Fitting a nanobody to a basic surface of the RNase P protein

A surface rich in lysine and arginine poses an awkward chemical problem, because its charged, flexible side chains are well solvated and a binder must repay the cost of displacing that water. The site here, on the ribonuclease P protein component of Microcystis aeruginosa, mixed such residues with aromatic and aliphatic ones. All structures and binding outcomes below were predicted from models of the complex, with nothing measured.

Target: MGLPQIHRLKHRQDFQAVYGTGKRYHGSHLTLISLEDSCPDAPGPSRFGISISKKVSKKAVVRNRLKRQIRAVIRELLPEIAAGWRGIIIIRPGAIECNYEHFLRELKQLLVKANIIHGH

Starting nanobody: QVQLQESGGGLVQAGGSLRLSCAASGTSVSTNVVGWYRQAPGKERELVASIYGRDRTYYADSVKGRFTISRDNAKNTVYLQMNSLKPEDTAVYYCAVSEQSPRDGGLIEEYWGQGTQVTVSS

Modelled complex:
């Protein structure tokens, strides 16, 4: 089960804006880059992209499996996620050894640091 | 293989100017996101300025109006012109290039230079 379309970051220009202007938060196996949208009165749904280097695995099936795991983690966290953000989650080398619970804990910690988790 | 070489750092008095260069090989500064970051001792690395897309630029609030990022596509080089320097600008400055391919499901390769020291004396 994937991430709903309204929560997906899809276009090259959005990726470039987040990479070019976003703030970085580093975990042991994930990096979060976050950019707050400029519309404070009526913020839209937060949107996320997932990026991965071939240094994590040369095999596309492995990279796609990891991306699916991260999408599932984001989906579980959605009720806590504030509106009005664009984020990129970078999967770093060594992540192959991580399970779902590790990703959930690590990504939640990063989202709290970035003030994206709802109520912060 | 991608290489980024920063140059132009040094010691300068407050109010002075420096121009940093980031010469790239193995990657293109014209089609990728290129950023200047800085890191002072004991502090986290922070984004200072970036250039991407069709000459879109970003500046951190602490440097707006004093720093200018630019690129020379023919030389595959990005510059950071730093004017009206303050002691608070003292840091190692790093060039970074983010190569991304959304077509391949969000592939990313990030490259970092070795850094160049900027020291601003009061």
């Amino acid at each position: 089960m994937g991430l709903p379309q309204i929560h997906r970051l899809k276009h090259r220009q959005d990726f470039q804006a987040v990479y070019g202007t976003g703030k970085r938060y580093h975990g042991s196996h994930l990096t979060l880059i976050s950019l707050e949208d400029s519309c404070p009165d009526a913020p839209g749904p937060s949107r996320f992209g997932i990026s991965i280097s071939k240094k994590v695995s040369k095999k596309a099936v492995v990279r796609n499996r990891l991306k699916r795991q991260i999408r599932a983690v984001i989906r579980e966290l959605l009720p806590e996620i504030a509106a009005g953000w664009r984020g990129i989650i970078i999967i770093r080398p060594g992540a192959i050894e991580c399970n779902y619970e590790h990703f959930l804990r690590e990504l939640k910690q990063l989202l709290v640091k970035a003030n994206i988790i709802h109520g912060h | 293989q991608v290489q980024l070489q920063e140059s132009g750092g040094g010691l300068v008095q407050a109010g002075g100017s420096l121009r940093l260069s980031c010469a790239a090989s193995g990657t293109s500064v014209s089609t990728n996101v290129v950023g200047w970051y800085r890191q002072a001792p004991g502090k986290e690395r922070e984004l200072v300025a970036s250039i991407y897309g069709r000459d879109r630029t970003y500046y951190a609030d602490s440097v707006k109006g004093r720093f200018t990022i630019s690129r020379d596509n023919a030389k595959n080089t990005v510059y950071l012109q730093m004017n009206s320097l303050k002691p608070e600008d003292t840091a190692v400055y790093y060039c970074a290039v983010s190569e991304q391919s959304p077509r391949d499901g969000g592939l990313i390769e990030e490259y970092w230079g070795q850094g160049t020291q900027v020291t601003v004396s009061s």

Numbering runs sequentially along each chain, with no antibody scheme. Initially, the nanobody's CDR1 and CDR2 lay against the target helix carrying Q16, Y19 and G20, while CDR3 reached the target strand at S51 and I52. Each design was compared with the baseline, meaning the best design up to that point.

The first design, Y58G in CDR2, left predicted affinity about level. The tyrosine had rested against target T21, whereas glycine made no lasting contact. The pose shifted, losing the binder's hydrogen bonds from Y37 and S50 but bringing its V33 and S98 against target F15, which may have compensated. The baseline stayed.

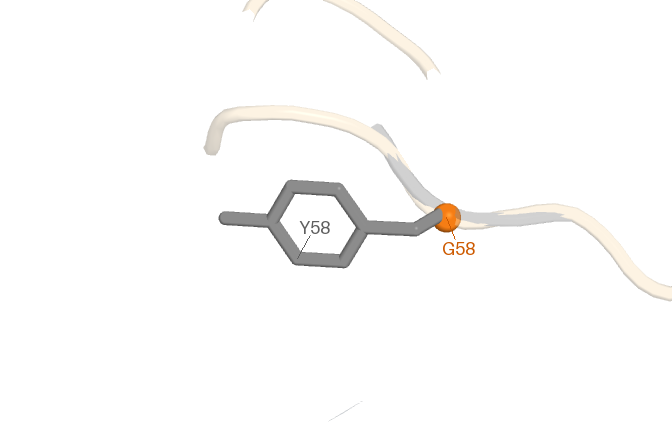
Y58G, with no target residue close enough to draw; in the close-ups the old side chain is gray, the new one orange and target residues blue. The close-ups each come from a single predicted structure, whose polar contacts are dashed; the text follows the consensus of the predictions, so the two can differ.

With N32I in CDR1 and G53R in CDR2, predicted affinity fell. The original residues had only grazed target R12 and Q16, respectively. Isoleucine found no stable partner, and arginine leaned on target Q13. The binder moved, gaining hydrogen bonds to the backbone of target I50 but losing those from its T31 backbone to target R12 and Q16. Either replacement could have been responsible.

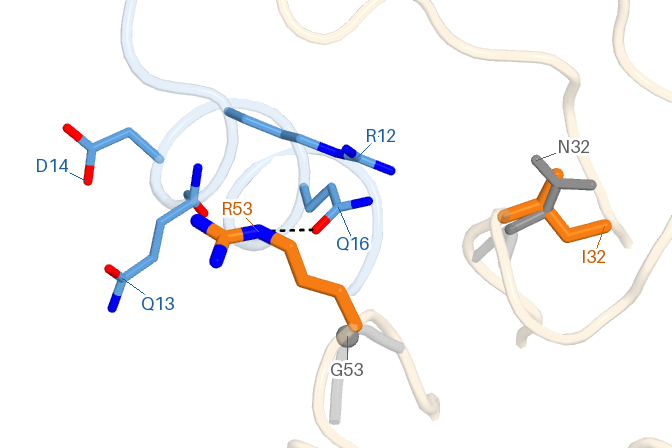
G53R and N32I near target R12, Q13, D14 and Q16.

N32V with Y52D also scored below the baseline, and gave no reliable pose. Binder N32 had been peripheral, but Y52 in CDR2 had covered target Q16, A17, G20 and T21. A short, charged aspartate would cover that patch poorly, a plausible explanation that this pair could not isolate.

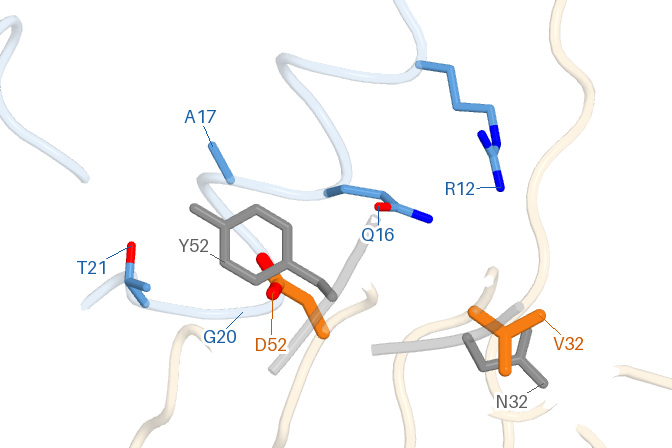
Y52D and N32V with target R12, Q16, A17, G20 and T21.

E110W in CDR3 was expected to hurt badly. The glutamate had formed a salt bridge with target R24, and the tryptophan variant could not be placed with confidence. Besides removing the charge, it introduced a large, rigid ring system that may not have fitted.

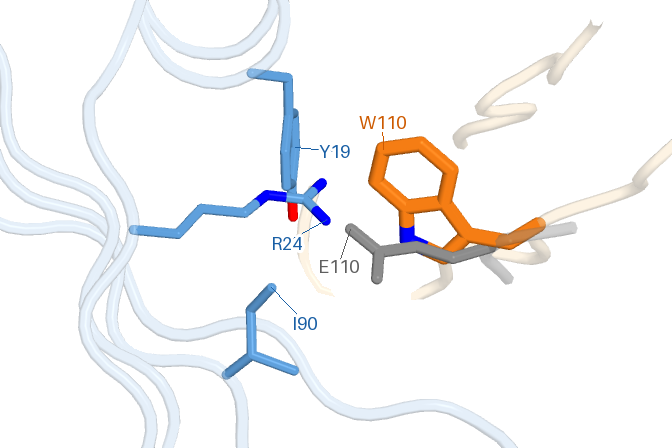
E110W near target Y19, R24 and I90.

Predicted affinity fell steeply for V33T with S50Q, leaving the binding mode uncertain. In CDR1, V33 had sat against target Q16 and Y19, while S50 in CDR2 touched target G20 and hydrogen bonded to its backbone. Threonine added polarity to a packing contact, and glutamine may have been too long for so close an approach.

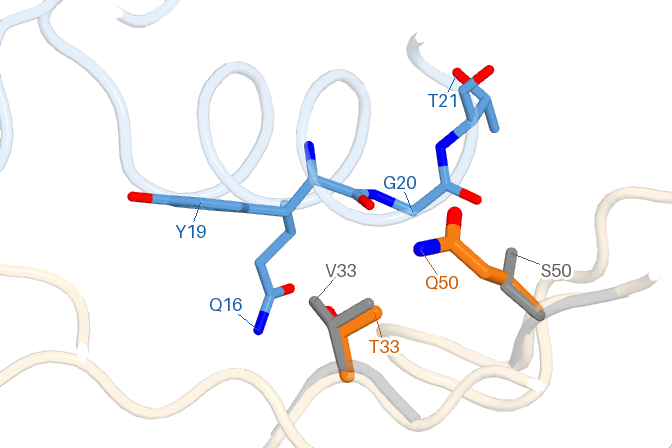
V33T and S50Q, laid onto the earlier pose, with target Q16, Y19, G20 and T21.

D104T in CDR3 scored below the baseline and yielded no trustworthy pose. The aspartate had only brushed target K67, so direct contacts explained little. Its negative charge may have complemented the basic surroundings from a distance.

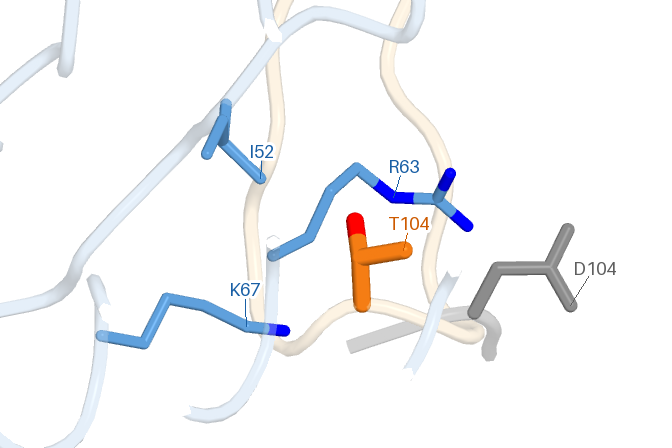
D104T, laid onto the earlier pose, near target I52, R63 and K67.

V33R with S50T scored far below the baseline, again without a dependable pose. Arginine put a long cation where valine had met target Q16 and Y19. Threonine kept the serine's hydroxyl but added a methyl beside target G20. Crowding was plausible at either position.

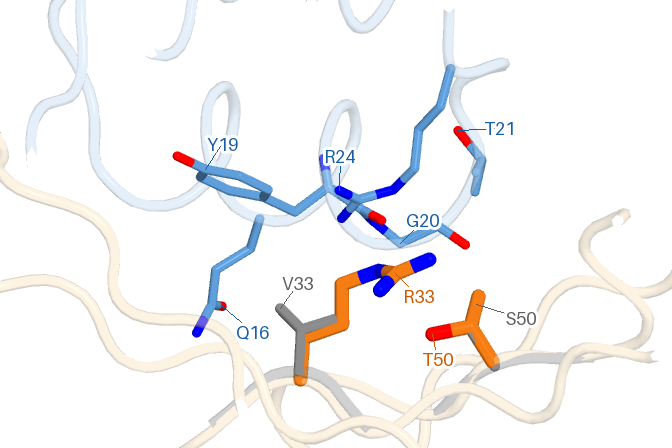
V33R and S50T, laid onto the earlier pose, with target Q16, Y19, G20, T21 and R24.

P102E with E110L, both in CDR3, made no appreciable difference to predicted affinity and was not kept. The proline had scarcely reached target R12, and neither new residue held a contact. The salt bridge to target R24 was therefore dispensable in this pair. Perhaps the new glutamate made up for the lost charge, or leucine fitted more easily than tryptophan had.

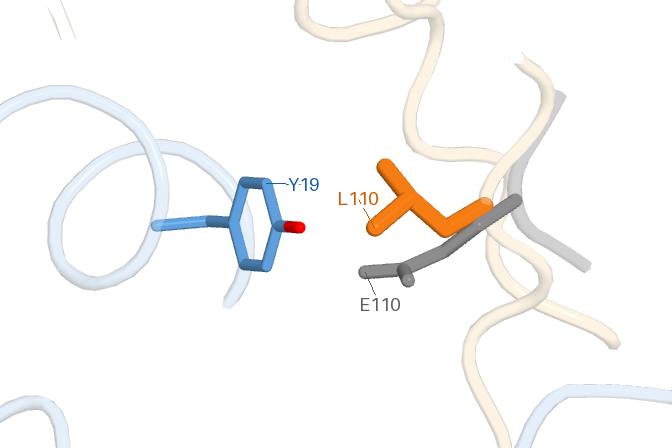
E110L, with the old binder laid onto the new pose, near target Y19.

G53Y scored level with the baseline. Where glycine had hardly met the target, tyrosine lay against target Q13 and Q16 and hydrogen bonded to Q16 through its backbone. Neighboring binder Y52 lost touch with target G20, however. The added contacts brought no net predicted benefit, and the starting sequence remained the baseline.

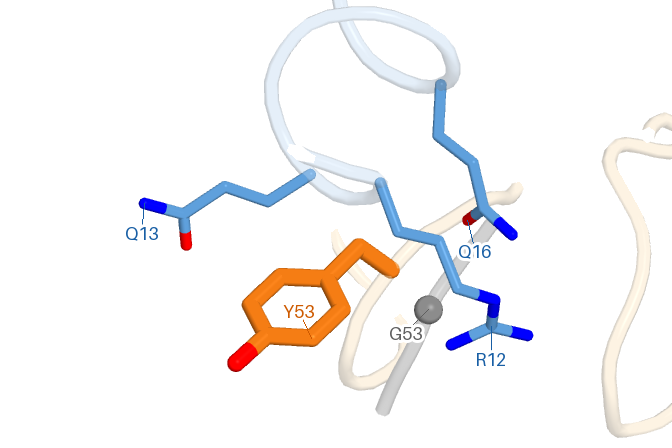
G53Y with target R12, Q13 and Q16.

G105Y in CDR3 raised predicted affinity and became the new baseline. The glycine's backbone hydrogen bond to target K67 gave way to a ring nestled against target H11, R12 and F15. Binder D104 now formed a salt bridge with K67 and binder Q100 hydrogen bonded to target Q16, although binder L107 left target I52. Aromatic rings pair well with both other rings and arginine, which probably contributed.

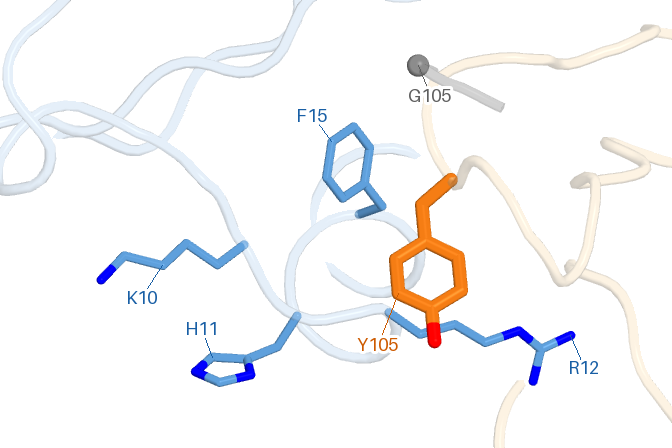
G105Y, with the old binder laid onto the new pose, beside target K10, H11, R12 and F15.

On that background, L107I in CDR3 lowered predicted affinity. Leucine had lain against target K54 and R63, whose side chains offer nonpolar stems. Isoleucine instead sat on target Y19, with backbone hydrogen bonds to Y19 and S51. Branching nearer the backbone may have rearranged the loop, despite the unchanged size.

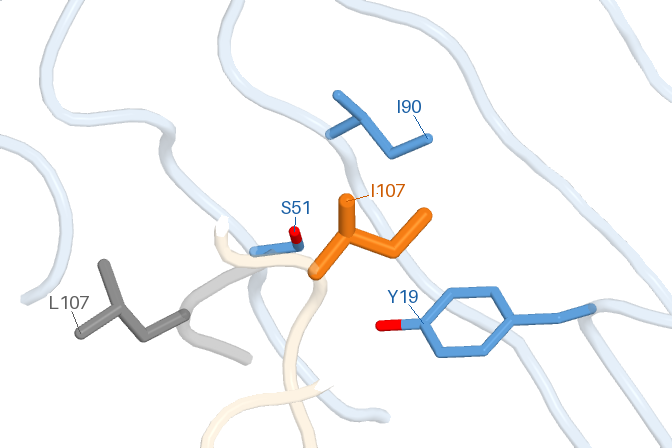
L107I, with the old binder laid onto the new pose, near target Y19, S51 and I90.

V33I with G106T was expected to hurt. Isoleucine preserved the valine's contacts with target Q16 and Y19. In CDR3, threonine touched target F15 and S51 but gave up the glycine's backbone pairing with target I52. Binder T31 also lost its hydrogen bonds, and binder S98 left target Y19. The extra packing apparently did not repay these losses.

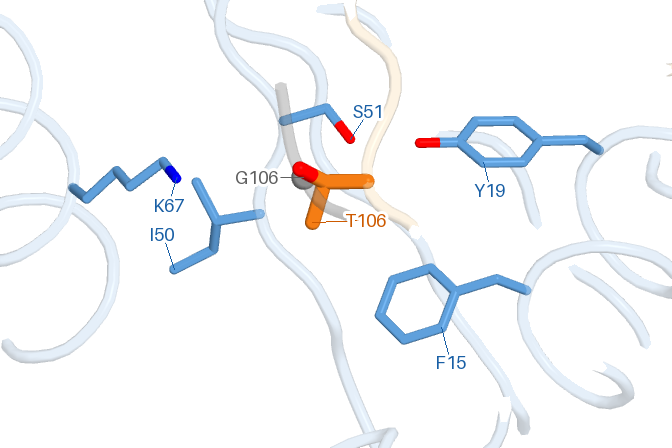
G106T among target F15, Y19, I50, S51 and K67.

S50R with L107I sent predicted affinity far down, and no convincing pose emerged. L107I alone had been less damaging, which pointed to an additional cost from arginine. It was probably too large for the serine's place against target G20.

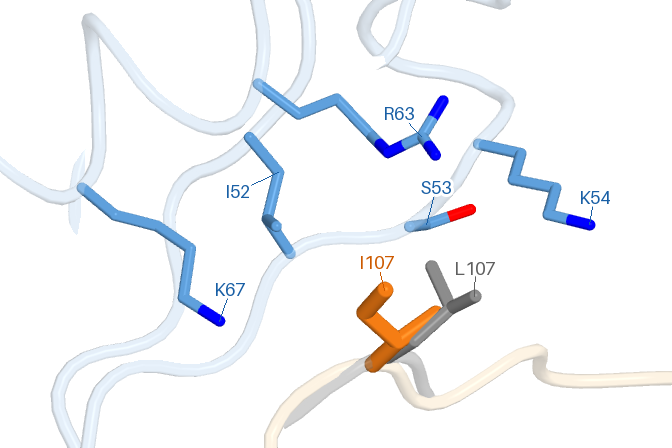
L107I near target I52, S53, K54, R63 and K67.

Q100Y in CDR3 scored far below the baseline. Tyrosine traded the glutamine's hydrogen bond to target Q16 for packing against target R12 and F15 and hydrogen bonds to K10 and R12. Meanwhile, binder Y105 lost target H11 and R12, and the salt bridge from binder D104 broke. Despite some new contacts elsewhere in CDR3, the two tyrosines seemed to compete for one patch.

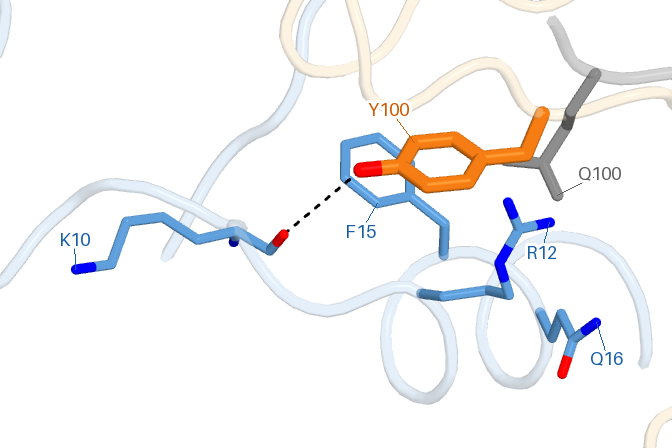
Q100Y with target K10, R12, F15 and Q16.

Y52L with E109W was expected to hurt severely, and its pose was unresolved. Leucine removed the ring covering target Q16, A17 and T21. Tryptophan displaced a CDR3 glutamate that had hydrogen bonded to target S53 and the K54 backbone. Either loss could have mattered.

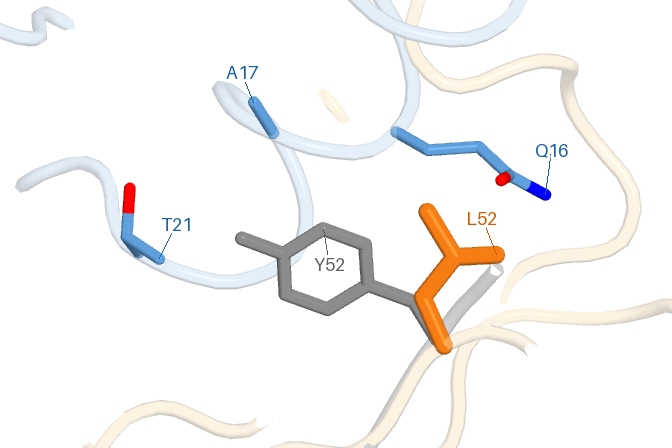
Y52L, laid onto the earlier pose, with target Q16, A17 and T21.

With Q100M and I108F in CDR3, predicted affinity rose, and both were kept. Methionine exchanged the hydrogen bond to target Q16 for packing across target R12, F15, Q16 and Y19. Being flexible, it may have fitted beside binder Y105 where tyrosine had not. Phenylalanine retained the isoleucine's contact with target Y19 and backbone pairing with I52, and also reached S51 and I90. Binder T31 lost its bond to target Q16. Neither replacement could be credited alone.

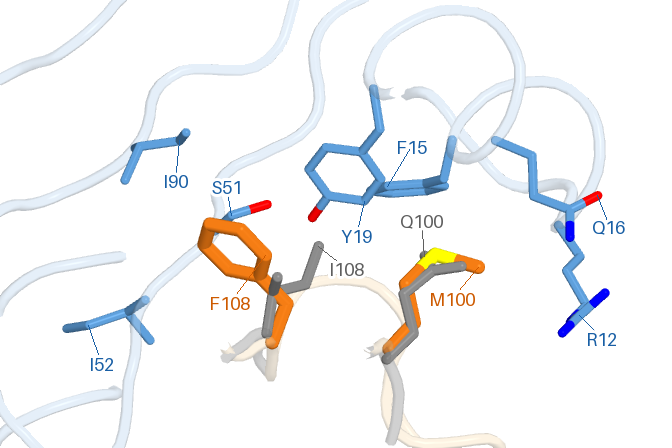
I108F and Q100M with target R12, F15, Q16, Y19, S51, I52 and I90.

The best design overall thus carried Q100M, G105Y and I108F. Its modeled interface was confident, and its predicted affinity stood far above the start.

Final nanobody: QVQLQESGGGLVQAGGSLRLSCAASGTSVSTNVVGWYRQAPGKERELVASIYGRDRTYYADSVKGRFTISRDNAKNTVYLQMNSLKPEDTAVYYCAVSEMSPRDYGLFEEYWGQGTQVTVSS

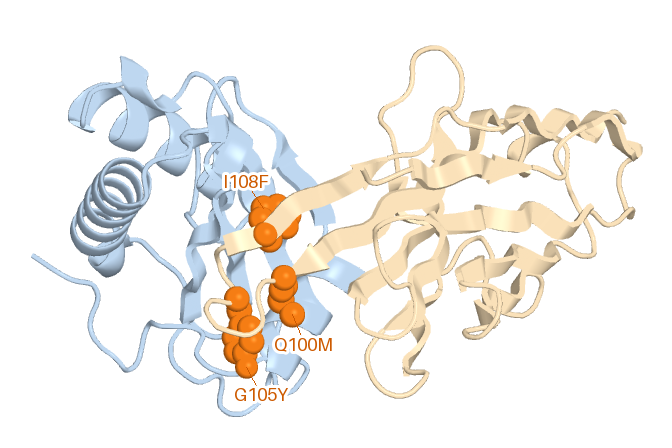
The final complex, with the target pale blue, the binder pale orange and the changed side chains as orange spheres.

The predictions favored covering the target's F15 and Y19 region with CDR3, using an aromatic at binder position 105 and, as a pair, a flexible nonpolar residue at 100 and an aromatic at 108. They supported keeping the binder's L107 against target K54 and R63 and its acidic D104 near target K67. Less directly, since these changed only in pairs, they favored the binder's small V33 and S50, aromatic Y52, backbone-pairing G106 and hydrogen-bonding E109. Binder positions 53 and 58 showed some tolerance. The changes to avoid were tyrosine at 100 alongside Y105, isoleucine at 107, tryptophan at 110 and, probably, anything larger than serine facing target G20.